User: What surface of the nucleotidyltransferase from Clostridium chromiireducens does this nanobody cover?

Target: MMDKRLSEKLNDFGKALLRLSEAIDESKDNSKSSTLKDGVIQRFEFCYEMCSKLIKYYLENEGIQEAKSPKSTFREGFKIGIIEDGEAWIDMLNDRNLTS

Starting nanobody: QVQLQESGGGLVQPGGSLRLSCAASGTPFNPLANGWYRQAPGKERELVASIMILNGTIYAESVEGRFTISRDNVKNTLYLQMNSLKPEDTAMYYCRDIMRGSWGQGTQVTVSS

Here is the predicted structure of the unmutated complex.
Amino acid sequence: MMDKRLSEKLNDFGKALLRLSEAIDESKDNSKSSTLKDGVIQRFEFCYEMCSKLIKYYLENEGIQEAKSPKSTFREGFKIGIIEDGEAWIDMLNDRNLTS
Amino acid sequence: QVQLQESGGGLVQPGGSLRLSCAASGTPFNPLANGWYRQAPGKERELVASIMILNGTIYAESVEGRFTISRDNVKNTLYLQMNSLKPEDTAMYYCRDIMRGSWGQGTQVTVSS
Repeated sequence: MMDKRLSEKLNDFGKALLRLSEAIDESKDNSKSSTLKDGVIQRFEFCYEMCSKLIKYYLENEGIQEAKSPKSTFREGFKIGIIEDGEAWIDMLNDRNLTS
Repeated sequence: QVQLQESGGGLVQPGGSLRLSCAASGTPFNPLANGWYRQAPGKERELVASIMILNGTIYAESVEGRFTISRDNVKNTLYLQMNSLKPEDTAMYYCRDIMRGSWGQGTQVTVSS
């Protein structure tokens, strides 16, 4: 059996990312709403943590036990080539003005 | 700043196939999630397919089994292979760097006898 747990985590993560993208679009259309911005930040944090756990799960299955934190987990993912840009999350924050 | 250029659209008969391409320039695609959306006249733009880290994919129910999203990280290009095309697939197809919120200009796909 293929690793069904990884596939389920990827599907859940993908759906969460799509919801985050929609929230960001709505917030940009209503740029003065602090409620929409707060919602975006909450979804961002949820997606960031999901991604960290997903990568950690993948790394552990590959025998890599270095990850103690989300930031170090992303760094290890970058080193082994499953993430090409370790700053992708920071770039998204800056490009979409999520931290205002 | 990422610039996205779609190609590969056109007129095709029902049951036919097309392959769409989207080249990113300026910067590479954000690796977290990228995808294809489409918009038919009078309808809202909808997700068709997305590809994410670890080659995770999500497809709209209406295209699952017929469309395949893929990417070439060396060429920094996103693909959509569209098989068994139906008139209902007629739409403007847009490439998106999903996490940056960047869109291409679109390429028209028309499925008609």

Expert: It covers a largely helical face, hydrophobic from the target's Leu10, Phe13 and Leu17 across to Trp89 and Met92, with acidic residues such as Asp25 and Asp95 at the rim. Numbering runs sequentially along each chain, without an antibody scheme. All structures and effects here come from computation, not experiment.

User: The first design has M99F in CDR3, where methionine rests on the target's Leu17, Leu20 and Met92. What happens?

Expert: It is predicted to weaken binding. The ring adds the target's Phe44 and Trp89, but a backbone hydrogen bond to the target's Arg96 disappears. A flexible chain may fit here better than a rigid ring.

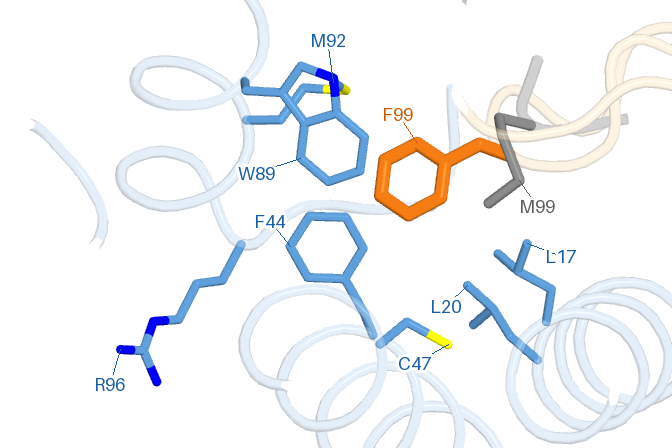
M99F is shown near the target's Leu17, Phe44 and Trp89, with the old side chain gray, the new one orange and target residues blue. Here and below, any dashes link polar atoms that lie close in one sampled model; the discussion ignores those that don't recur across predictions.

User: What about L54Y in CDR2? This leucine sits against the target's Leu10, Leu54, Tyr58 and Ile82.

Expert: The predicted loss is large. No reliable complex emerges, perhaps because tyrosine is too long and polar for this hydrophobic recess.

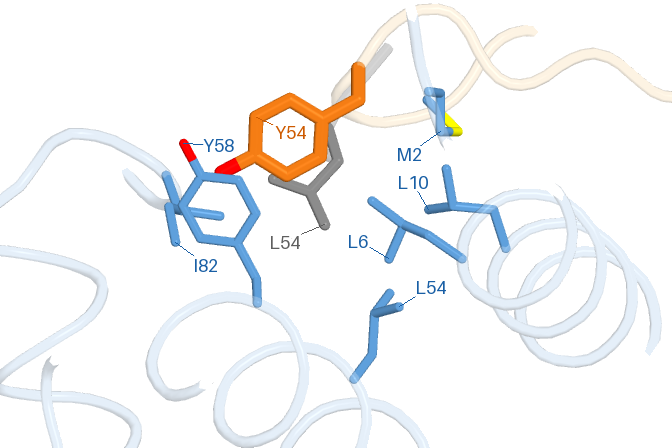
L54Y is shown with the target's Leu10, Leu54, Tyr58 and Ile82.

User: Also in CDR2, Met52 lies on the target's Leu10 and Gly14. How does M52V fare?

Expert: It is predicted to be harmless, with no gain either, so methionine stays. Valine only grazes the target's Leu10, Gly14 and Leu17, suggesting that close packing here matters little in this parent.

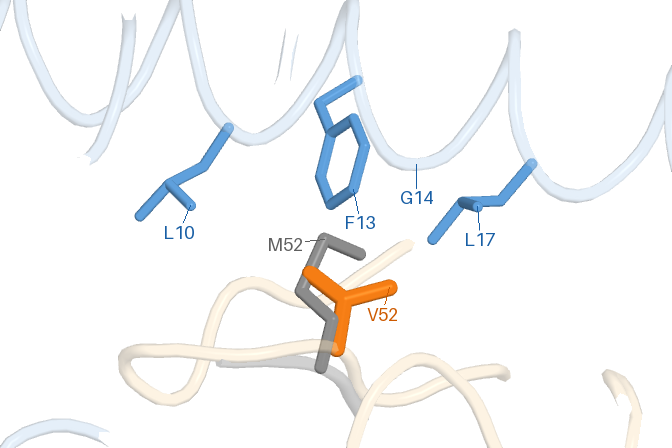
M52V is shown with the target's Leu10, Gly14 and Leu17.

User: Gly101 in CDR3 has no lasting contact with the target. What does G101N do?

Expert: It is computed to be strongly unfavorable. The nanobody has no dependable placement, and there is no lost glycine contact to explain why.

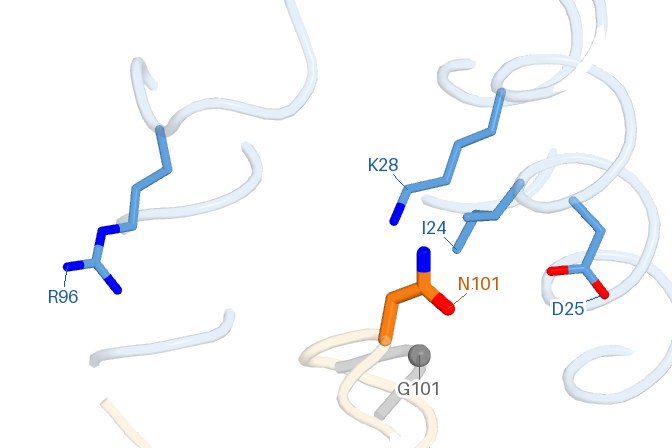
G101N is shown with the target's Ile24, Asp25 and Lys28.

User: Consider L32I, G56R, R100S and G101P together. Leu32 in CDR1 touches the target's Ala88 and Trp89, Gly56 in CDR2 brushes Leu10, Arg100 in CDR3 pairs with Asp95, and Gly101 is free.

Expert: The combination is predicted to diminish binding sharply, and it yields no trustworthy structure. Removing a salt bridge or stiffening CDR3 with proline could contribute, but no replacement can be singled out.

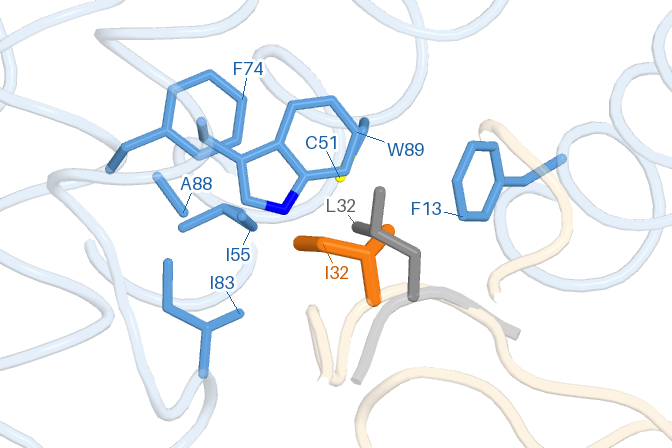
L32I is shown with the target's Phe13, Ala88 and Trp89.

User: And I58Q, where the CDR2 isoleucine meets the target's Gly14 and Lys15?

Expert: That is a predicted loss. Glutamine keeps the target's Gly14 but lets go of Lys15, whose hydrocarbon stem probably suits a nonpolar neighbor better.

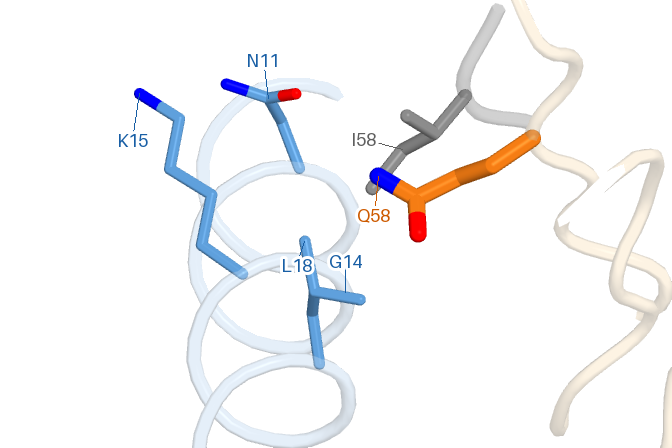
I58Q is shown with the target's Gly14 and Lys15.

User: Ala33 in CDR1 only just reaches the target's Leu17. What comes of A33M?

Expert: It is predicted to strengthen binding, and this design becomes the parent. Methionine spreads over the target's Gly14, Leu17 and Leu18. Glycine leaves a hollow on a helix surface, which the longer nonpolar chain probably fills.

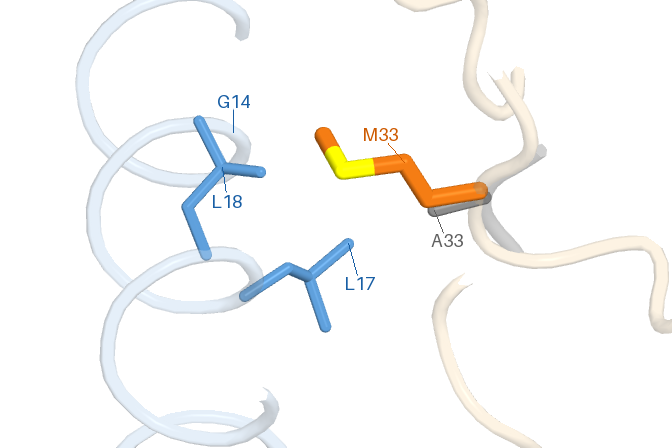
A33M is shown with the target's Gly14, Leu17 and Leu18.

User: In this parent, Leu32 leans on the target's Trp89. How about L32Y?

Expert: Predicted binding is about the same, so the parent stands. Tyrosine contacts the target's Cys51, Ile83 and Trp89 and hydrogen-bonds to the tryptophan. Why this brings no gain is unclear.

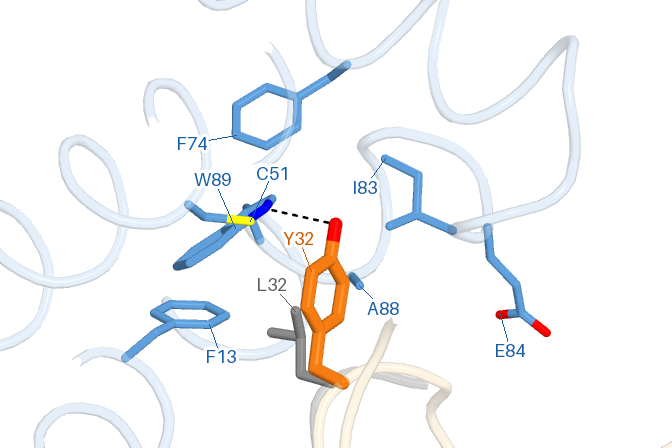
L32Y is shown with the target's Cys51, Ile83 and Trp89.

User: What of G56Y, at the glycine that skims the target's Leu10?

Expert: It is computed to be neutral and is not kept. The ring lies along the target's Ser7, Leu10 and Asn11, a partly polar edge where extra coverage may be worth little alone.

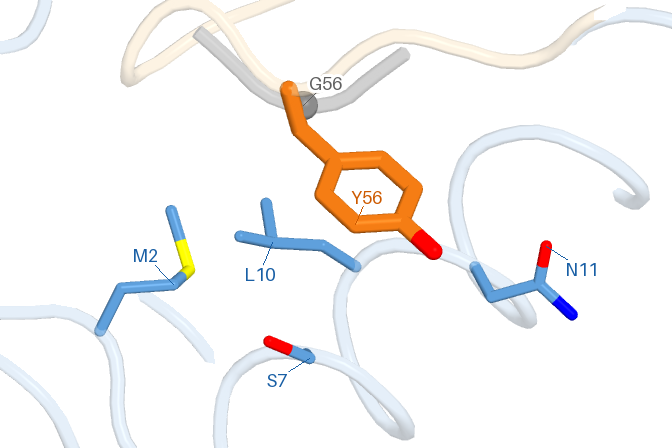
G56Y is shown with the target's Ser7, Leu10 and Asn11.

User: Suppose N30S, L32Y, G56Y and G101R come together. Leu32 touches the target's Trp89 and Gly56 skims Leu10, while Asn30 in CDR1 and Gly101 have no stable partners.

Expert: The set is predicted to boost binding, and all four pass into the new parent. The nanobody shifts position. Tyr32 nestles among the target's Phe13, Cys51, Ile83 and Ala88 and hydrogen-bonds to Glu84 and Trp89. Tyr56 extends to the target's Met2, and Ser30 grazes Ala88.

Arg101 forms a salt bridge with the target's Asp25, hydrogen-bonds to Ser21 and lies on Ile24 and Met92, though it nears the like-charged Lys28. The replacements may cooperate, but this design cannot divide the credit.

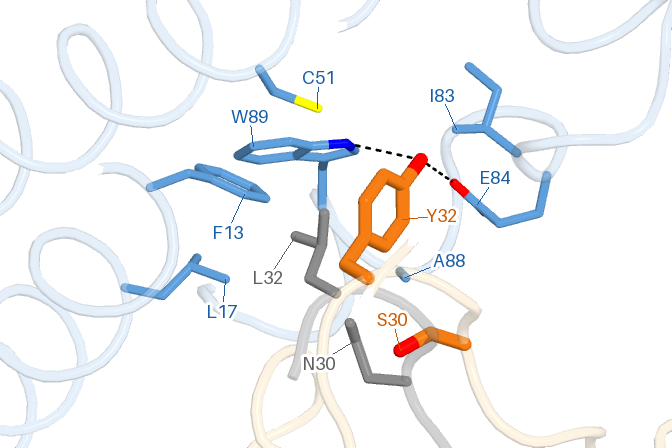
L32Y and N30S are shown with the target's Phe13, Glu84, Ala88 and Trp89.

User: Take S30F, Y32F, I58Y and R101K. Ser30 and Ile58 lightly touch the target's Ala88 and Asn11, respectively, Tyr32 bonds to Glu84 and Trp89, and Arg101 to Ser21 and Asp25.

Expert: Together they are predicted to be very harmful, with no credible complex. Phenylalanine lacks tyrosine's hydroxyl, lysine has fewer hydrogen-bond donors than arginine, and the added rings could crowd the interface. The causes cannot be separated.

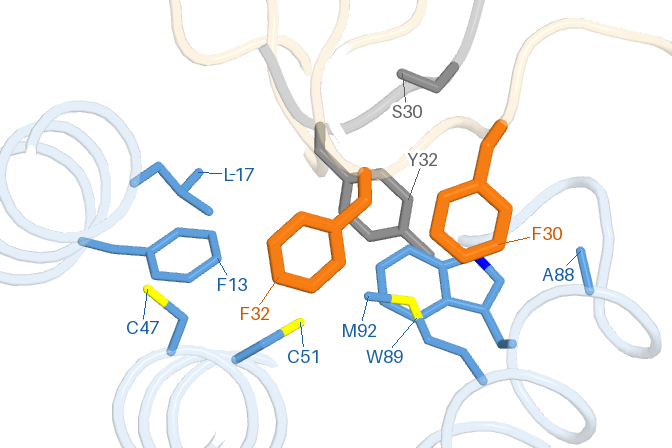
Y32F and S30F are shown with the target's Phe13, Ala88 and Trp89.

User: What does Y32H do alone, given that the tyrosine sits between the target's Phe13, Ile83 and Trp89?

Expert: It is predicted to weaken binding greatly. The nanobody moves, and histidine merely brushes the target's Ile80. The smaller, more polar ring seems unable to both fill the pocket and reach tyrosine's hydrogen-bond partners.

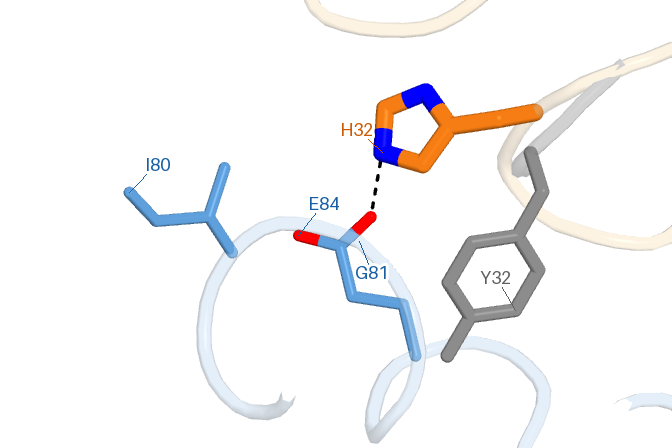
Y32H is shown near the target's Ile80 and Glu84, with the old binder laid onto the new pose.

User: And R101G, which removes the side chain bonded to the target's Ser21 and Asp25?

Expert: The reversal is computed to be unfavorable. Glycine makes only glancing contact with the target's Arg96. This isolates a contribution from the binder's Arg101, probably through its long reach and its charge pairing at the rim.

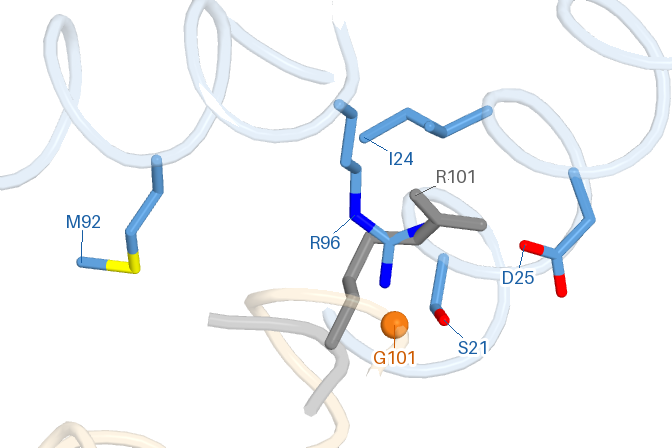
R101G is shown with the target's Ser21, Asp25 and Arg96.

User: How about Y32G, taking away the ring that contacts the target's Phe13, Cys51, Glu84 and Trp89?

Expert: A large loss is predicted. Glycine holds no contact, presumably leaving the pocket empty. Although tyrosine is computed to add nothing over leucine in the earlier parent, the present arrangement appears to depend on it.

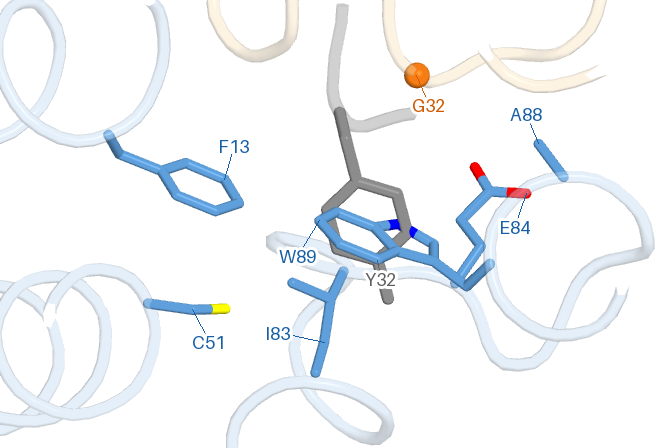
Y32G is shown with the target's Phe13, Cys51, Glu84 and Trp89.

User: The binder's Leu54 now rests on the target's Leu6, Tyr58 and Ile82. What follows from L54P?

Expert: It is predicted to diminish binding severely, and no convincing placement remains. Proline is shorter and constrains the backbone. Taken with L54Y, this suggests that the recess needs something close to leucine's size and shape.

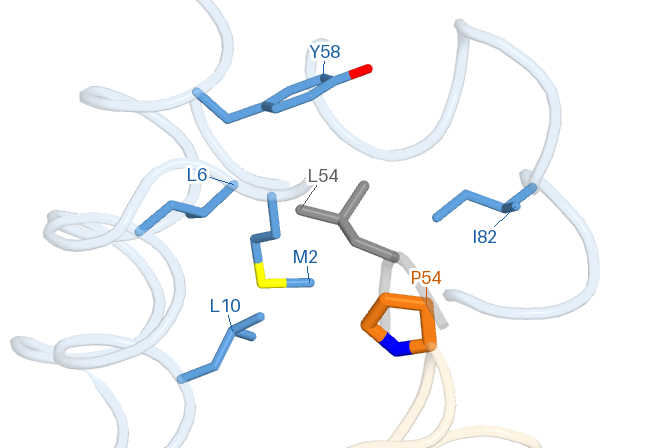
L54P is shown with the target's Leu6, Tyr58 and Ile82.

User: Next door, Ile53 touches the target's Ile55 and Ile83. What about I53L?

Expert: This is a predicted gain, and the design becomes the parent. Leucine retains only the target's Ile83, so the contacts do not explain it. Moving the branch away from the backbone might ease the loop's fit.

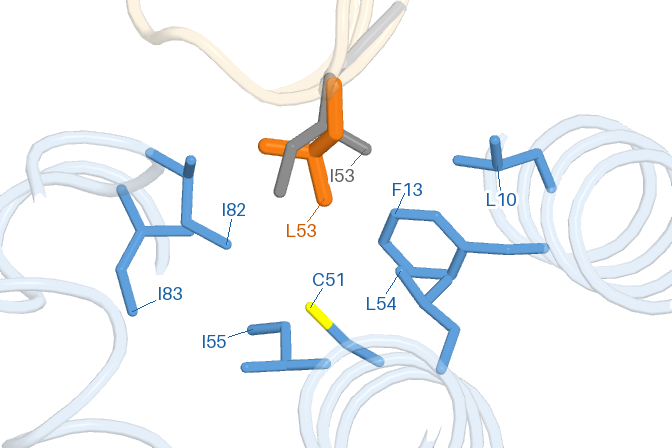
I53L is shown with the target's Ile55 and Ile83.

User: What about Y32F by itself? The tyrosine still fills its pocket and hydrogen-bonds to the target's Glu84 and Trp89.

Expert: It is computed to be highly unfavorable. Phenylalanine stays against the target's Phe13, Ile83 and Trp89, but the hydrogen bonds vanish, as does the salt bridge from the binder's Arg100 to the target's Asp91. Since only the hydroxyl differs, that group probably holds the ring in register.

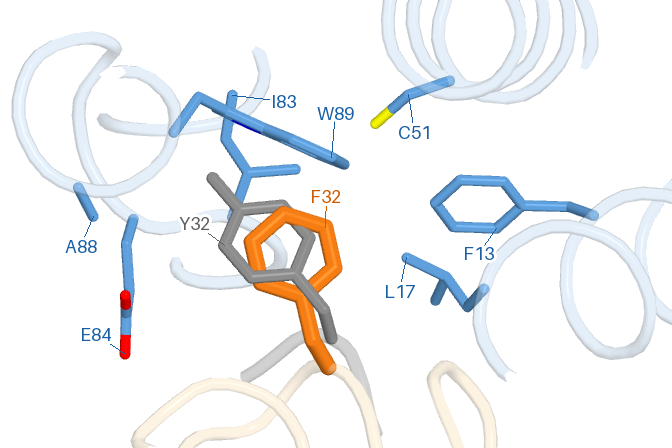
Y32F is shown with the target's Phe13, Ile83, Glu84 and Trp89.

User: Consider Y32L, M33Q, M52F and Y56G. Tyr32 occupies the pocket by the target's Trp89, Met33 covers Gly14, Leu17 and Leu18, Met52 meets Leu10, Phe13 and Gly14, and Tyr56 lies along Met2 to Asn11.

Expert: This design is predicted to weaken binding substantially. Leu32 keeps only the target's Trp89, and Gly56 loses touch. Gln33 hydrogen-bonds to the backbone of the target's Gly14, while Phe52 trades Phe13 for Asn11. Losing Tyr32 is a plausible cause, though the other replacements may share the blame.

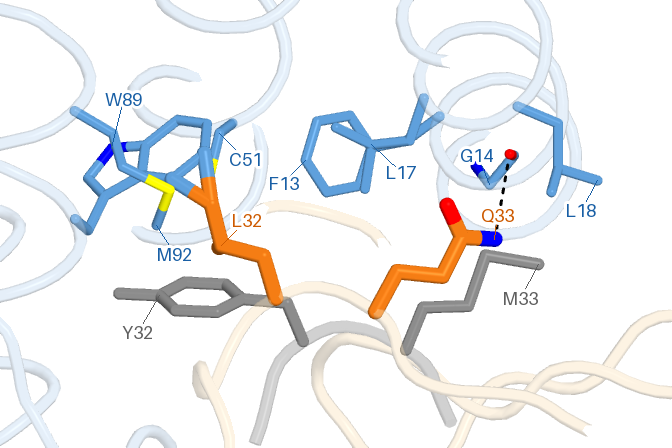
Y32L and M33Q are shown with the target's Gly14, Leu17, Leu18 and Trp89.

User: What happens with L53Y, where leucine contacts the target's Ile83?

Expert: It is predicted to be very harmful. Tyr53 rests on the target's Ile82 and hydrogen-bonds to its backbone, while the binder's Tyr32 loses the target's Phe13 and Cys51. The bulkier residue appears to pull that neighboring ring out of its pocket.

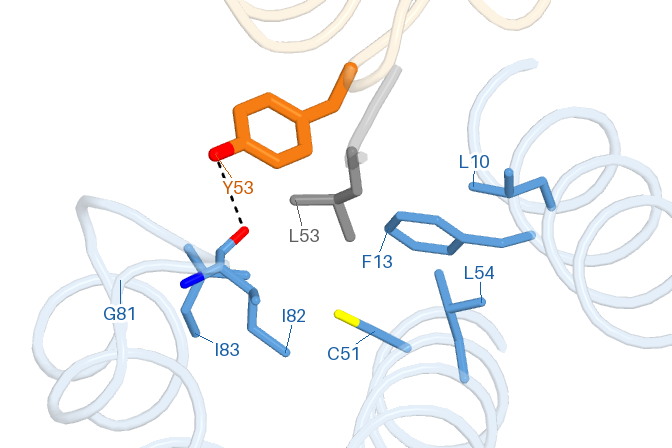
L53Y is shown with the target's Phe13, Cys51, Ile82 and Ile83.

User: Which design comes out best overall?

Expert: The one carrying N30S, L32Y, A33M, I53L, G56Y and G101R. It is predicted to bind far more strongly than the start, with a confidently modelled interface.

Final nanobody: QVQLQESGGGLVQPGGSLRLSCAASGTPFSPYMNGWYRQAPGKERELVASIMLLNYTIYAESVEGRFTISRDNVKNTLYLQMNSLKPEDTAMYYCRDIMRRSWGQGTQVTVSS

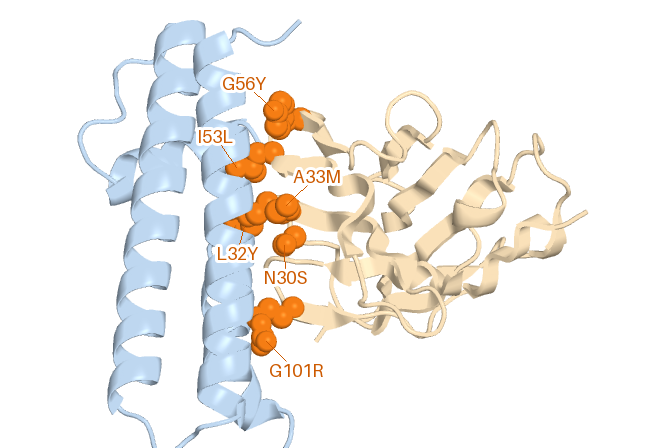
The whole final complex is shown with the target pale blue, the binder pale orange and side chains that differ from the start as orange spheres.

User: So what does this target want from a binder?

Expert: The predictions favor a hydrophobic center held by well-placed polar groups. In the final arrangement, binder position 32 needs tyrosine, with its ring against the target's Phe13, Cys51 and Ile83 and hydrogen bonds to Glu84 and Trp89. Methionine suits position 33, over the target's Gly14, Leu17 and Leu18, and position 99, by Leu17 and Met92. Leucine is favored at 53 and 54, beside the target's Ile83 and Ile82.

At the rim, the predictions favor arginine at 101, facing the target's Asp25 and Asp95. The binder's Arg100 pairs with the target's Asp91, though its contribution is never isolated. Positions 52 and 56 look more tolerant, at least in the earlier parents.

The predictions argue against losing the hydroxyl or ring at 32, tyrosine at 53 or 54, proline at 54, glutamine at 58, phenylalanine at 99, and asparagine or glycine at 101. Additional contacts alone do not ensure a predicted gain, and a replacement that looks neutral in one parent can matter once its neighbors change.